Side-chain changes in a minibinder against a DJ-1/PfpI family protein

The target was a DJ-1/PfpI family protein from Paenibacillus.

Target sequence: MKATAILLYSNFSEYELSITLSVLEQGKKRIQFVGLNDEMVVGEAGLRCVPQLSLRDAYVDQFDSFVISGCNDFEHMVEQQELFNKISEFSGKGHLVAAISSAPYLLAKAGILHGKKYTVGLNEEQRSFLGVFNEEQYCHEGVVQAGNIVTARGRYYKQFAFQVADYLNLSYSKDWY

Starting binder sequence: MSKLSDAEFAELLDELERRIDDAGSNMDEELAEEIKRELESLRKRITDPSLKDKLNFIYMKFQRNRRKNSDDDDD

Structure prediction before any mutation:
């Protein structure tokens, strides 16, 4: 069974990943935490994490899925062409790419949302300001799946986790959440 | 008036981000509207892709800080 890559980056949202991590563990999925580099990462609530590997060392064929939480501060993302290339590479291999809350912005920047229905934890004004979203493809739903891409609004973090686990054909109990 | 350089826009973005950070969750409506107007003005003037990305991230921080003070977090 190939691994699920979980992106760790500065100010990532711990709670948005919580149930996803739990259902992956229940399904005995191998998880690897991938950082933008090898440095310690601190989440938005202060959780200190050390990535298992960097994006540079995350070879796409070792994985079948990539999960990205949102954050309250994307400051360090402006210089992340390697991240956008990696997102595109995962999607191009047909791997699951799943992003929640503000993180679908990163998928749009990577170009993988073109022509695909999506949702995002941003209102209409915010989507318009950011200039990377196609409004015709926006779905005001909690979780949206378009082929190998799953997007979700942040308050639907449990349903997001269930969609990821279902896509990966994992065994888990919804009644636990 | 002279066109600002990318370096000058970067300084304006840094200053605006500091104002957003300093105000935090205590930002009143008048300050929020002032900051929003400045963000929109910079969006029209900045052409460099990296600076546009930084502007977008500052905008998202600004909006998230305001959302934490709101009863409406549906989006």
């Amino acid at each position: 069974m190939k691994a699920t890559a979980i992106l760790l980056y500065s100010n990532f949202s711990e709670y948005e990943l919580s149930i996803t991590l739990s259902v992956l563990e229940q399904g005995k999925k191998r998880i690897q935490f991938v950082g933008l580099n090898d440095e310690m990462v601190v989440g938005e609530a202060g959780l200190r994490c050390v990535p298992q590997l960097s994006l540079r060392d995350a070879y796409v064929d070792q994985f079948d899925s990539f999960v990205i939480s949102g954050c309250n501060d994307f400051e360090h993302m402006v210089e992340q062409q390697e991240l956008f290339n990696k997102i595109s590479e995962f999607s191009g291999k047909g791997h699951l790419v799943a992003a929640i809350s503000s993180a679908p912005y990163l998928l749009a920047k990577a170009g993988i949302l073109h022509g695909k229905k999506y949702t995002v934890g941003l209102n209409e004004e915010q989507r318009s300001f950011l200039g990377v979203f196609n409004e015709e493809q926006y779905c005001h739903e909690g979780v949206v799946q378009a082929g190998n891409i799953v997007t979700a609004r942040g308050r639907y973090y449990k349903q997001f986790a269930f969609q990821v686990a279902d896509y990966l054909n994992l065994s888990y109990s919804k009644d636990w959440y | 008036m002279s066109k600002l350089s990318d370096a000058e826009f970067a300084e304006l973005l840094d200053e605006l981000e500091r104002r957003i950070d300093d105000a935090g969750s205590n930002m009143d409506e008048e300050l929020a509207e002032e900051i929003k107007r400045e963000l929109e003005s910079l969006r029209k003037r900045i052409t460099d892709p990296s600076l546009k990305d930084k502007l977008n991230f500052i905008y998202m921080k600004f909006q998230r800080n305001r959302r934490k003070n709101s009863d409406d977090d549906d989006d």

All structures and outcomes described here were predicted by computation, and none was measured in an experiment.

The first step made the changes Leu55Asp and Phe57Gln in the binder's third helix. Leu55 had rested on target Phe129, and Phe57 on target Phe74, Met77, Val78 and Tyr105. The variant ranked far lower than the starting design, which remained the template, the best design so far. It could not be placed on the target with confidence. Polar side chains were probably poor partners for these largely nonpolar surfaces, although either change could have been responsible.

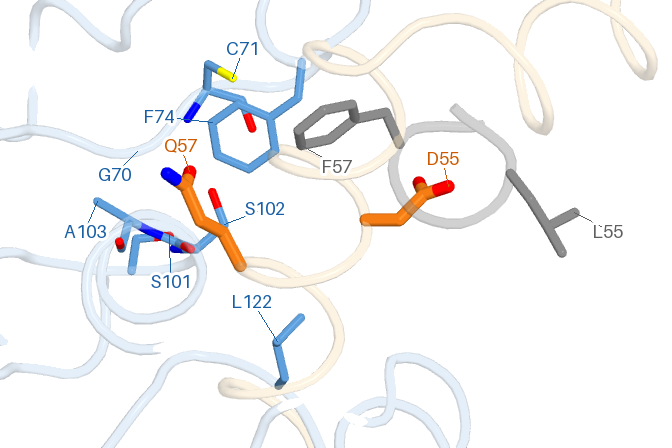
Phe57Gln and Leu55Asp laid onto the earlier pose near target Cys71, Phe74 and Leu122, with old side chains gray, new ones orange and target residues blue. Each close-up shows one of several predicted models, with close polar atoms joined by dashes; the discussion ignores those that don't recur across predictions.

The next step combined Arg43Lys in the second helix with Met60Phe in the third. Arg43 had lain against target Phe129 and hydrogen-bonded to its backbone, while Met60 had touched target Phe74 and Leu130. This design was predicted to bind far more tightly and became the template. Lys43 kept the arginine's contacts and added a hydrogen bond to the backbone of target Ser128. Phe60 extended the methionine's reach to target Glu75, Val78 and Tyr105, and the binder shifted, drawing its Phe57 away from target Phe74 and Met77. The ring plausibly filled this hydrophobic site better, though its contribution was not isolated.

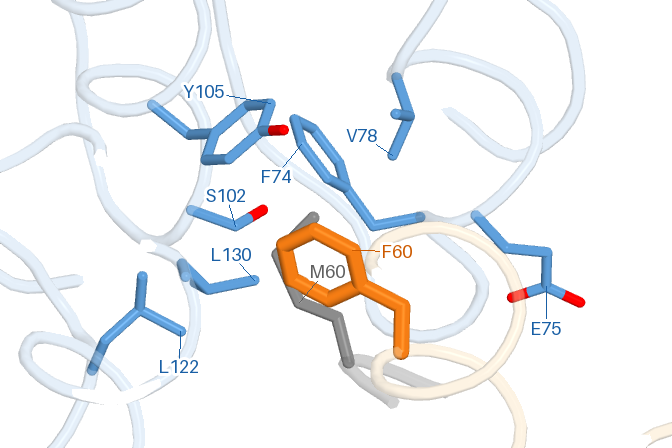
Met60Phe among target Phe74, Val78, Tyr105 and Leu130.

Leu55Val and Tyr59Ala followed, both in the third helix. Leu55 had contacted target Phe129, and Tyr59 had spread across target Gln126, Phe129 and Leu130. The pair underperformed by a wide margin in silico, and no reliable binding arrangement emerged. Both replacements were smaller, which suggested that the binder needed enough bulk here to cover the target's Phe129.

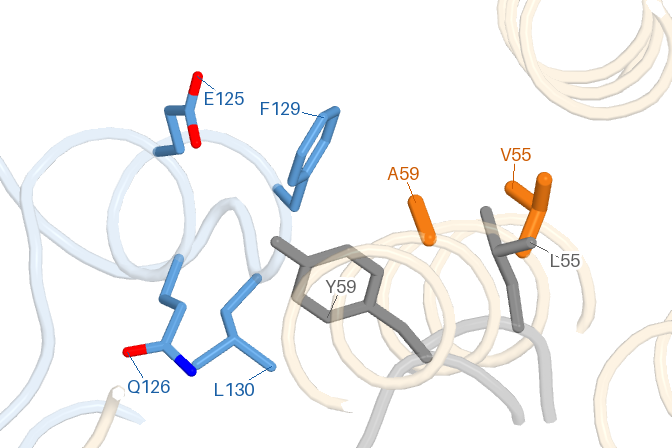
Tyr59Ala and Leu55Val beside target Gln126, Phe129 and Leu130.

In the fourth step, Phe60Leu replaced the ring lying between target Phe74 and Tyr105, and Arg64His replaced a residue that had formed salt bridges with target Asp73 and Glu75. The result ranked lower than the template. The binder shifted again: Leu60 gained target Leu122 but gave up Glu75 and Val78, and His64 touched only target Asn72. A less complete fit at position 60, the missing salt bridges, or both could have accounted for the decline.

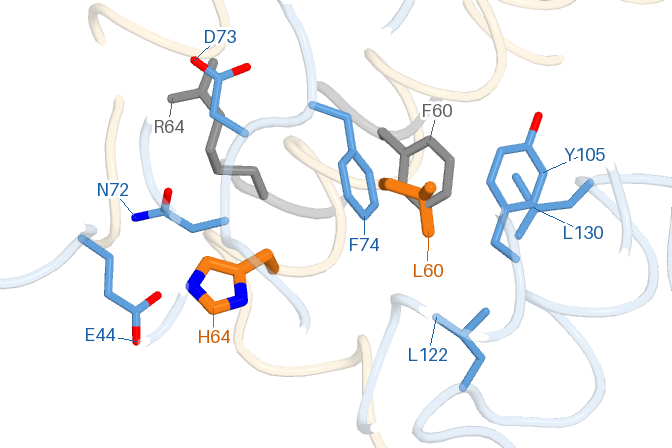
Phe60Leu and Arg64His near target Asn72, Asp73, Phe74 and Tyr105.

Lys43Phe was then paired with Asp53Ser. Lys43 had donated hydrogen bonds to the backbone of target Ser128 and Phe129. Asp53, in the third helix, had formed a salt bridge with target Lys109 while lying against the like-charged Glu79. Predicted binding was far weaker, and the binder's position became uncertain. A phenyl ring cannot donate such hydrogen bonds and serine carries no charge, so the variant had probably lost polar anchors on both helices.

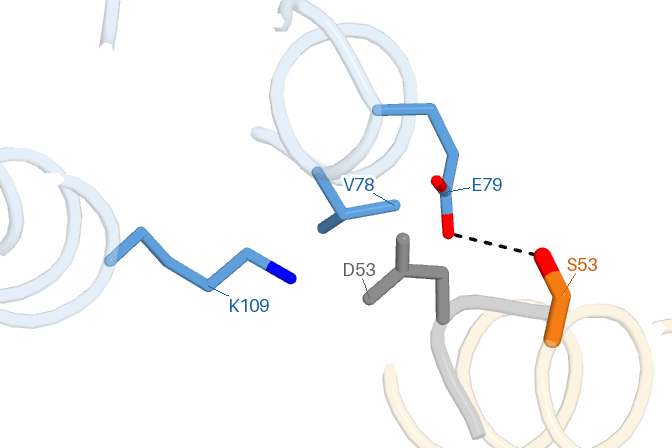
Asp53Ser beside target Val78, Glu79 and Lys109.

The sixth step introduced Phe57Arg and Arg64Ala in the third helix, with Asp73Tyr and Asp75Arg in the binder's tail. Phe57 had leaned on target Glu75, and Arg64 had paired with target Asp73 and Glu75. In the tail, Asp73 had lacked a steady partner and Asp75 had only grazed target Arg153. The combination outperformed the template in silico and replaced it.

Arg75 formed salt bridges with target Glu16 and Glu44, hydrogen-bonded to Ser13 and lay against Tyr15, while its backbone bonded to target Ser101 and Gly154. Arg57 touched target Glu75 and Val78, Ala64 retained contact with target Asp73, and Tyr73 found no lasting partner. Binder Lys61 now paired with target Glu75, perhaps compensating for the loss of Arg64. Placing a positive charge between glutamates was the likeliest source of the gain, although the changes were tested only together.

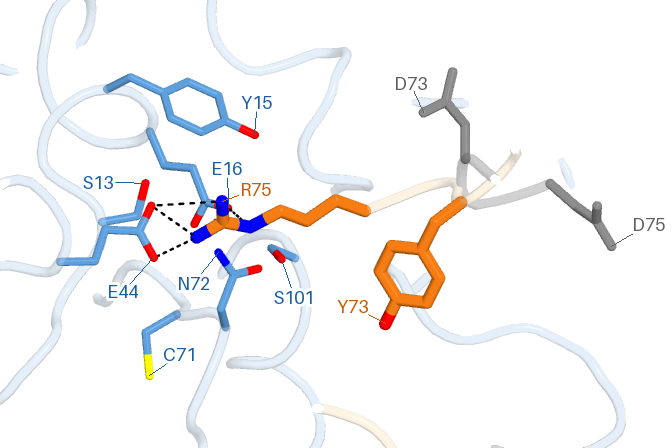
Asp75Arg and Asp73Tyr near target Ser13, Tyr15, Glu16 and Glu44, with the old binder laid onto the new pose.

A run of third-helix changes came next: Lys54Arg, Leu55Lys, Asn56Ser and Arg57Phe. Lys54 had brushed target Glu79, Leu55 had rested on target Phe129, and Arg57 had met target Glu75 and Val78. Asn56 had hydrogen-bonded to target Tyr105 and the backbone of Leu130. This variant ranked far lower. Arg54 had no steady contact, Ser56 exchanged the hydrogen bonds for contact with target Val78, and Phe57 touched only target Glu75. Lys55 still lay on target Phe129 and even bonded to its backbone, but a charge in place of a hydrophobic leucine may have been costly. The salt bridge from binder Lys61 to target Glu75 also disappeared.

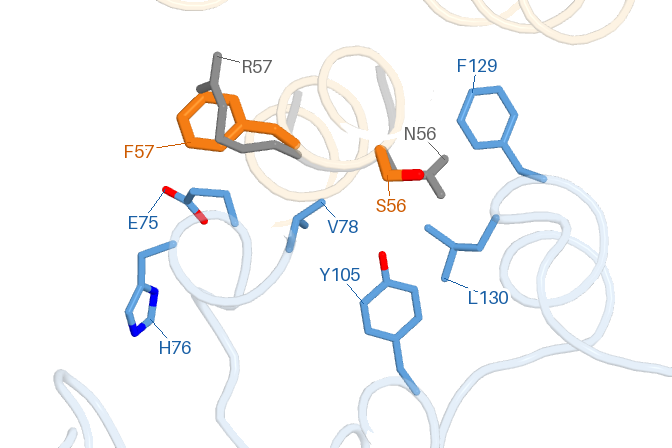
Asn56Ser and Arg57Phe near target Glu75, Val78, Tyr105 and Leu130.

The eighth step made the changes Gln63Leu, in the third helix, and Lys68Arg, in the tail. Gln63 had hydrogen-bonded to target Gln126, whereas Lys68 had made no persistent contact. The design was predicted to bind more tightly and was adopted as the template. Leu63 nestled against target Gln126, Arg68 stayed free, and binder Ala64 gained a backbone hydrogen bond to target Asn72. Leucine was the more probable contributor: it favors helices and buries nonpolar surface, whereas an exposed hydrogen bond must compete with water.

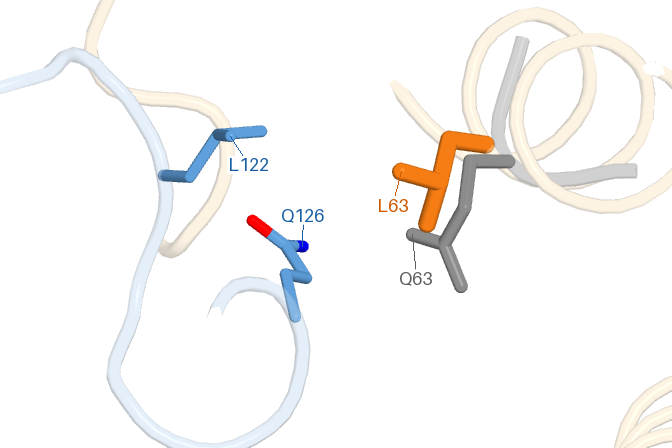
Gln63Leu beside target Leu122 and Gln126.

Phe60Trp was next tried with Asp72Asn. Phe60 had contacted target Phe74, Glu75, Val78, Tyr105 and Leu130, while Asp72, in the tail, had been unengaged. The variant underperformed in silico. Asn72 of the binder also remained free. Trp60 reached target Ser102 and Leu122 but lost Val78, and hydrogen bonds from binder Asn56 to target Tyr105 and from binder Ala64 to target Asn72 vanished. The larger ring appeared to disturb its neighbors, suggesting that shape mattered here more than bulk.

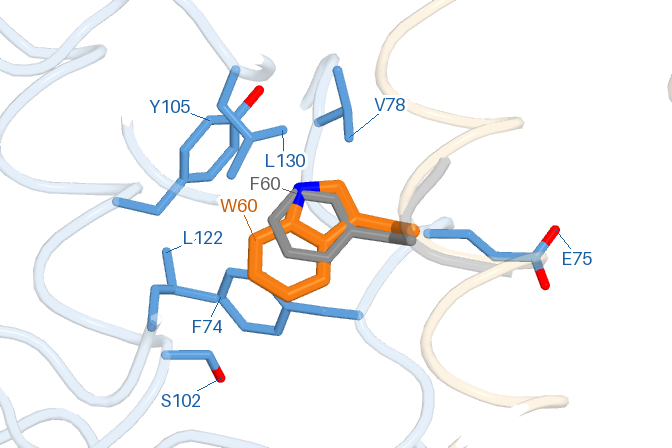
Phe60Trp among target Phe74, Ser102, Tyr105, Leu122 and Leu130.

The tenth step joined Leu12Met, at a first-helix position with no steady target contact, to Asn56Ser, at the residue that had bonded to target Tyr105 and Leu130. The ranking was essentially unchanged, and the template was kept. Met12 stayed off the interface, and Ser56 again touched target Val78. The asparagine's hydrogen bonds thus seemed dispensable, which made Asn56Ser an unlikely sole cause of the large drop in the seventh step.

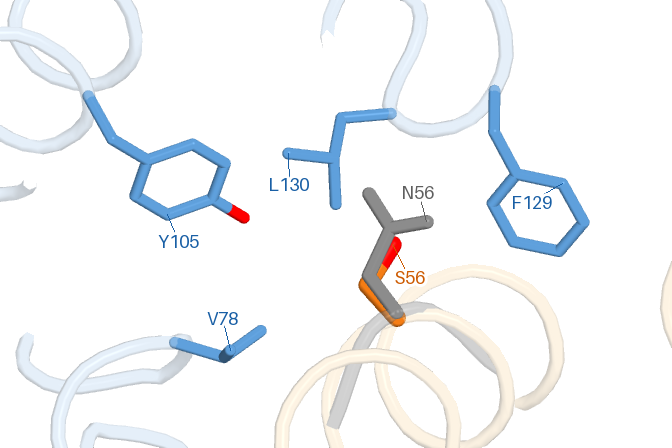
Asn56Ser near target Val78, Tyr105 and Leu130.

Asn56Ser was then applied to the same bonded asparagine together with Lys36Arg, in the second helix, where the lysine had formed a salt bridge with target Glu125. Predicted binding stayed about level, and neither change was retained. Arg36 preserved the salt bridge, Ser56 settled against target Val78, and binder Arg67 gained a hydrogen bond to the backbone of target Gly121. Either positive side chain apparently served at position 36.

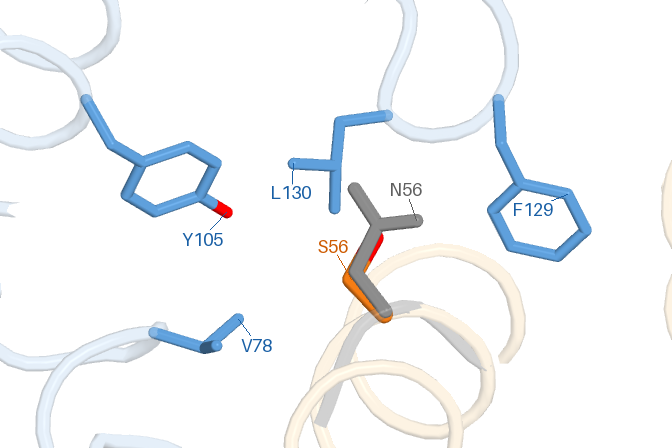
Asn56Ser with target Val78, Tyr105, Phe129 and Leu130.

The twelfth step comprised Ala23Val, Asn56Ser, Arg67Ala and Arg75Gln. Ala23 had lain off the interface, Asn56 had bonded to target Tyr105 and Leu130, Arg67 had touched target Asn72, and Arg75 had bridged target Glu16 and Glu44. The design ranked lower. Val23 and Ala67 made no steady contacts, Ser56 met target Val78, and binder Ala64 lost its hold on target Asn72. Gln75 kept the backbone hydrogen bonds but not the salt bridges. Since Ser56 had been tolerated, losing one or both arginines was the likelier cause.

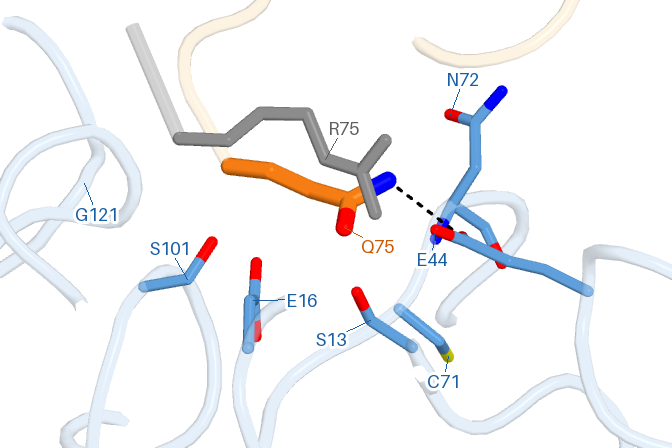
Arg75Gln near target Glu16, Glu44, Cys71 and Ser101.

Tyr59His and Arg75Asp were tested next. Tyr59 had covered target Gln126, Phe129 and Leu130, and Arg75 had paired with target Glu16 and Glu44. The variant was predicted to bind far more weakly, with no dependable placement on the target. Aspartate would be repelled by those glutamates, but earlier templates had docked with Asp75. Suspicion therefore also fell on the smaller, more polar ring at position 59.

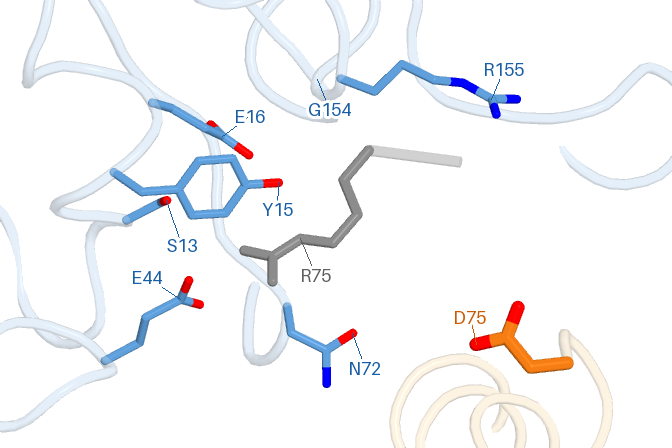
Arg75Asp laid onto the earlier pose near target Glu16, Glu44 and Arg155.

In the fourteenth step, Leu39Lys altered a second-helix residue that had rested on target Phe129, and Arg67Lys altered one that had touched target Asn72. The pair fell far below the template in the ranking. Lys39 still contacted the phenylalanine, but binder Lys43 lost its hydrogen bond to that residue's backbone. Neither Lys67 nor Ala64 held on to target Asn72. As at position 55, a charge beside the aromatic ring was a plausible liability, though the loosening at target Asn72 may have contributed.

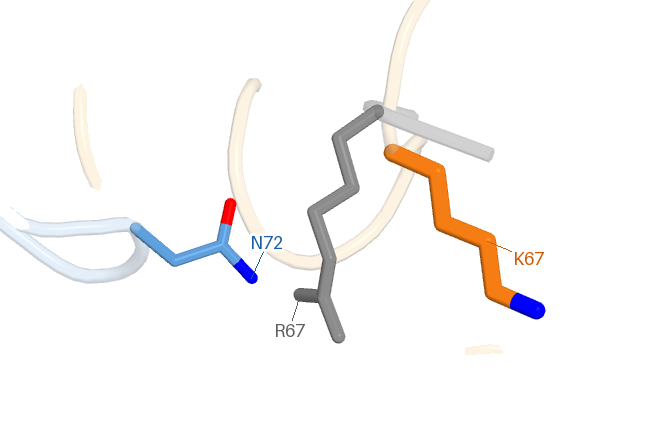
Arg67Lys beside target Asn72.

Lys61Arg, Leu63Met, Ala64Gly and Arg75His were then combined. Lys61 had paired with target Glu75, Leu63 had touched target Gln126, Ala64 had met target Asn72 and Asp73, and Arg75 had bridged target Glu16 and Glu44. This set underperformed in silico. Arg61 kept its salt bridge and Met63 added contact with target Leu122, but Gly64 scarcely reached its former partners and His75 merely skimmed target Arg153 and Arg155. The loss probably came from releasing the tail, from placing a flexible glycine in a helix, or from both.

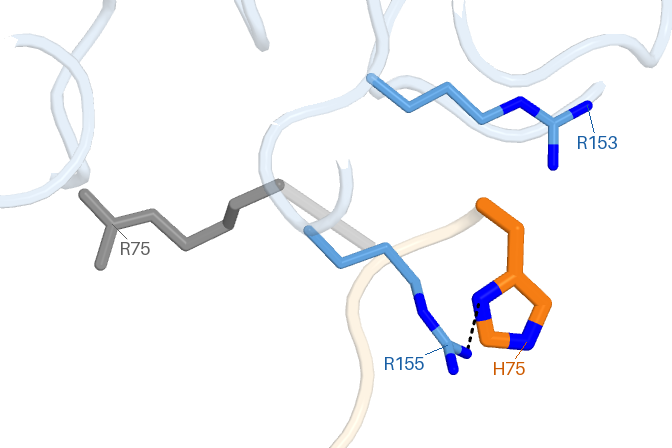
Arg75His near target Arg153 and Arg155, with the old binder laid onto the new pose.

The sixteenth step paired Arg57Met with Leu63Phe. Arg57 had touched target Val78 and, in this template, formed a salt bridge with target Glu75, while Leu63 had lain against target Gln126. Weaker binding was predicted. Met57 retained only target Val78, and Phe63 found no partner beyond target Gln126. Removing the positive charge beside the glutamate was a reasonable explanation, although a poorer fit of the ring could not be excluded.

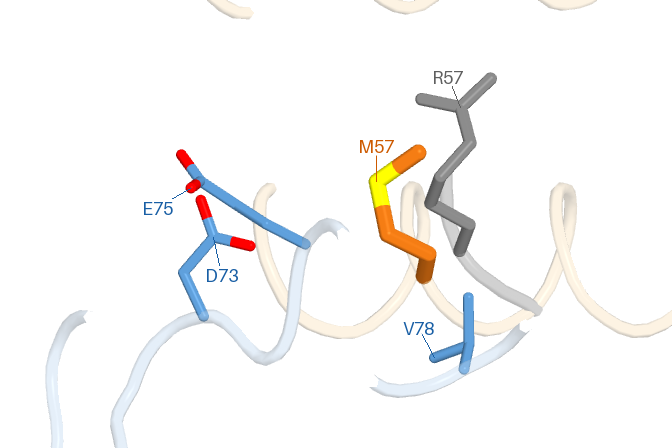
Arg57Met beside target Asp73, Glu75 and Val78.

The best design was therefore the template from the eighth step, which ranked far higher than the start and had a confidently predicted interface. It carried Arg43Lys, Phe57Arg, Met60Phe, Gln63Leu, Arg64Ala, Lys68Arg, Asp73Tyr and Asp75Arg.

Final binder sequence: MSKLSDAEFAELLDELERRIDDAGSNMDEELAEEIKRELESLKKRITDPSLKDKLNRIYFKFLANRRRNSDDYDR

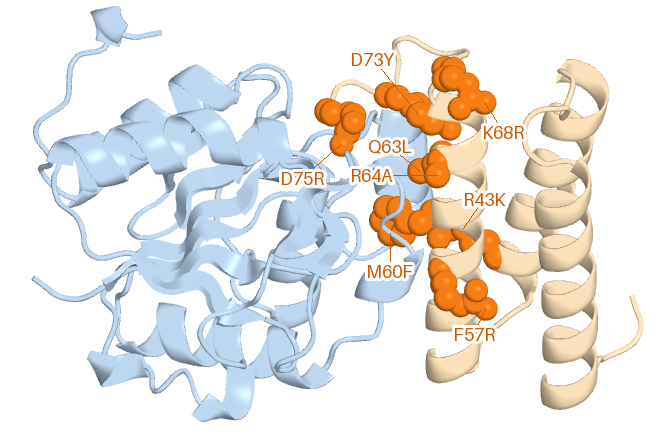
The final complex, with the target pale blue, the binder pale orange and side chains that differ from the start as orange spheres.

Although changes were always tested in groups, the predictions favored a hydrophobic center with charges matched around it. Binder Leu39, Leu55 and Tyr59 enclosed target Phe129, and every variant that made one of them smaller or charged ranked far lower. Between target Phe74, Tyr105 and Leu130, designs with phenylalanine at binder position 60 outranked those with methionine, leucine or tryptophan. Leucine at position 63 suited target Gln126, whereas position 56 accepted asparagine or serine.

Around that center, the predictions favored positive side chains at binder position 36 for target Glu125, at 57 and 61 for target Glu75, and above all arginine at 75 for target Glu16 and Glu44. They also supported keeping binder Lys43 as a donor to the target's backbone, Asp53 opposite target Lys109, and Ala64 and Arg67 beside target Asn72. The main things to avoid appeared to be lost nonpolar cover around target Phe129, an ill-fitting side chain at binder position 60, and the removal of positive charge facing the target's glutamates without another residue to take its place.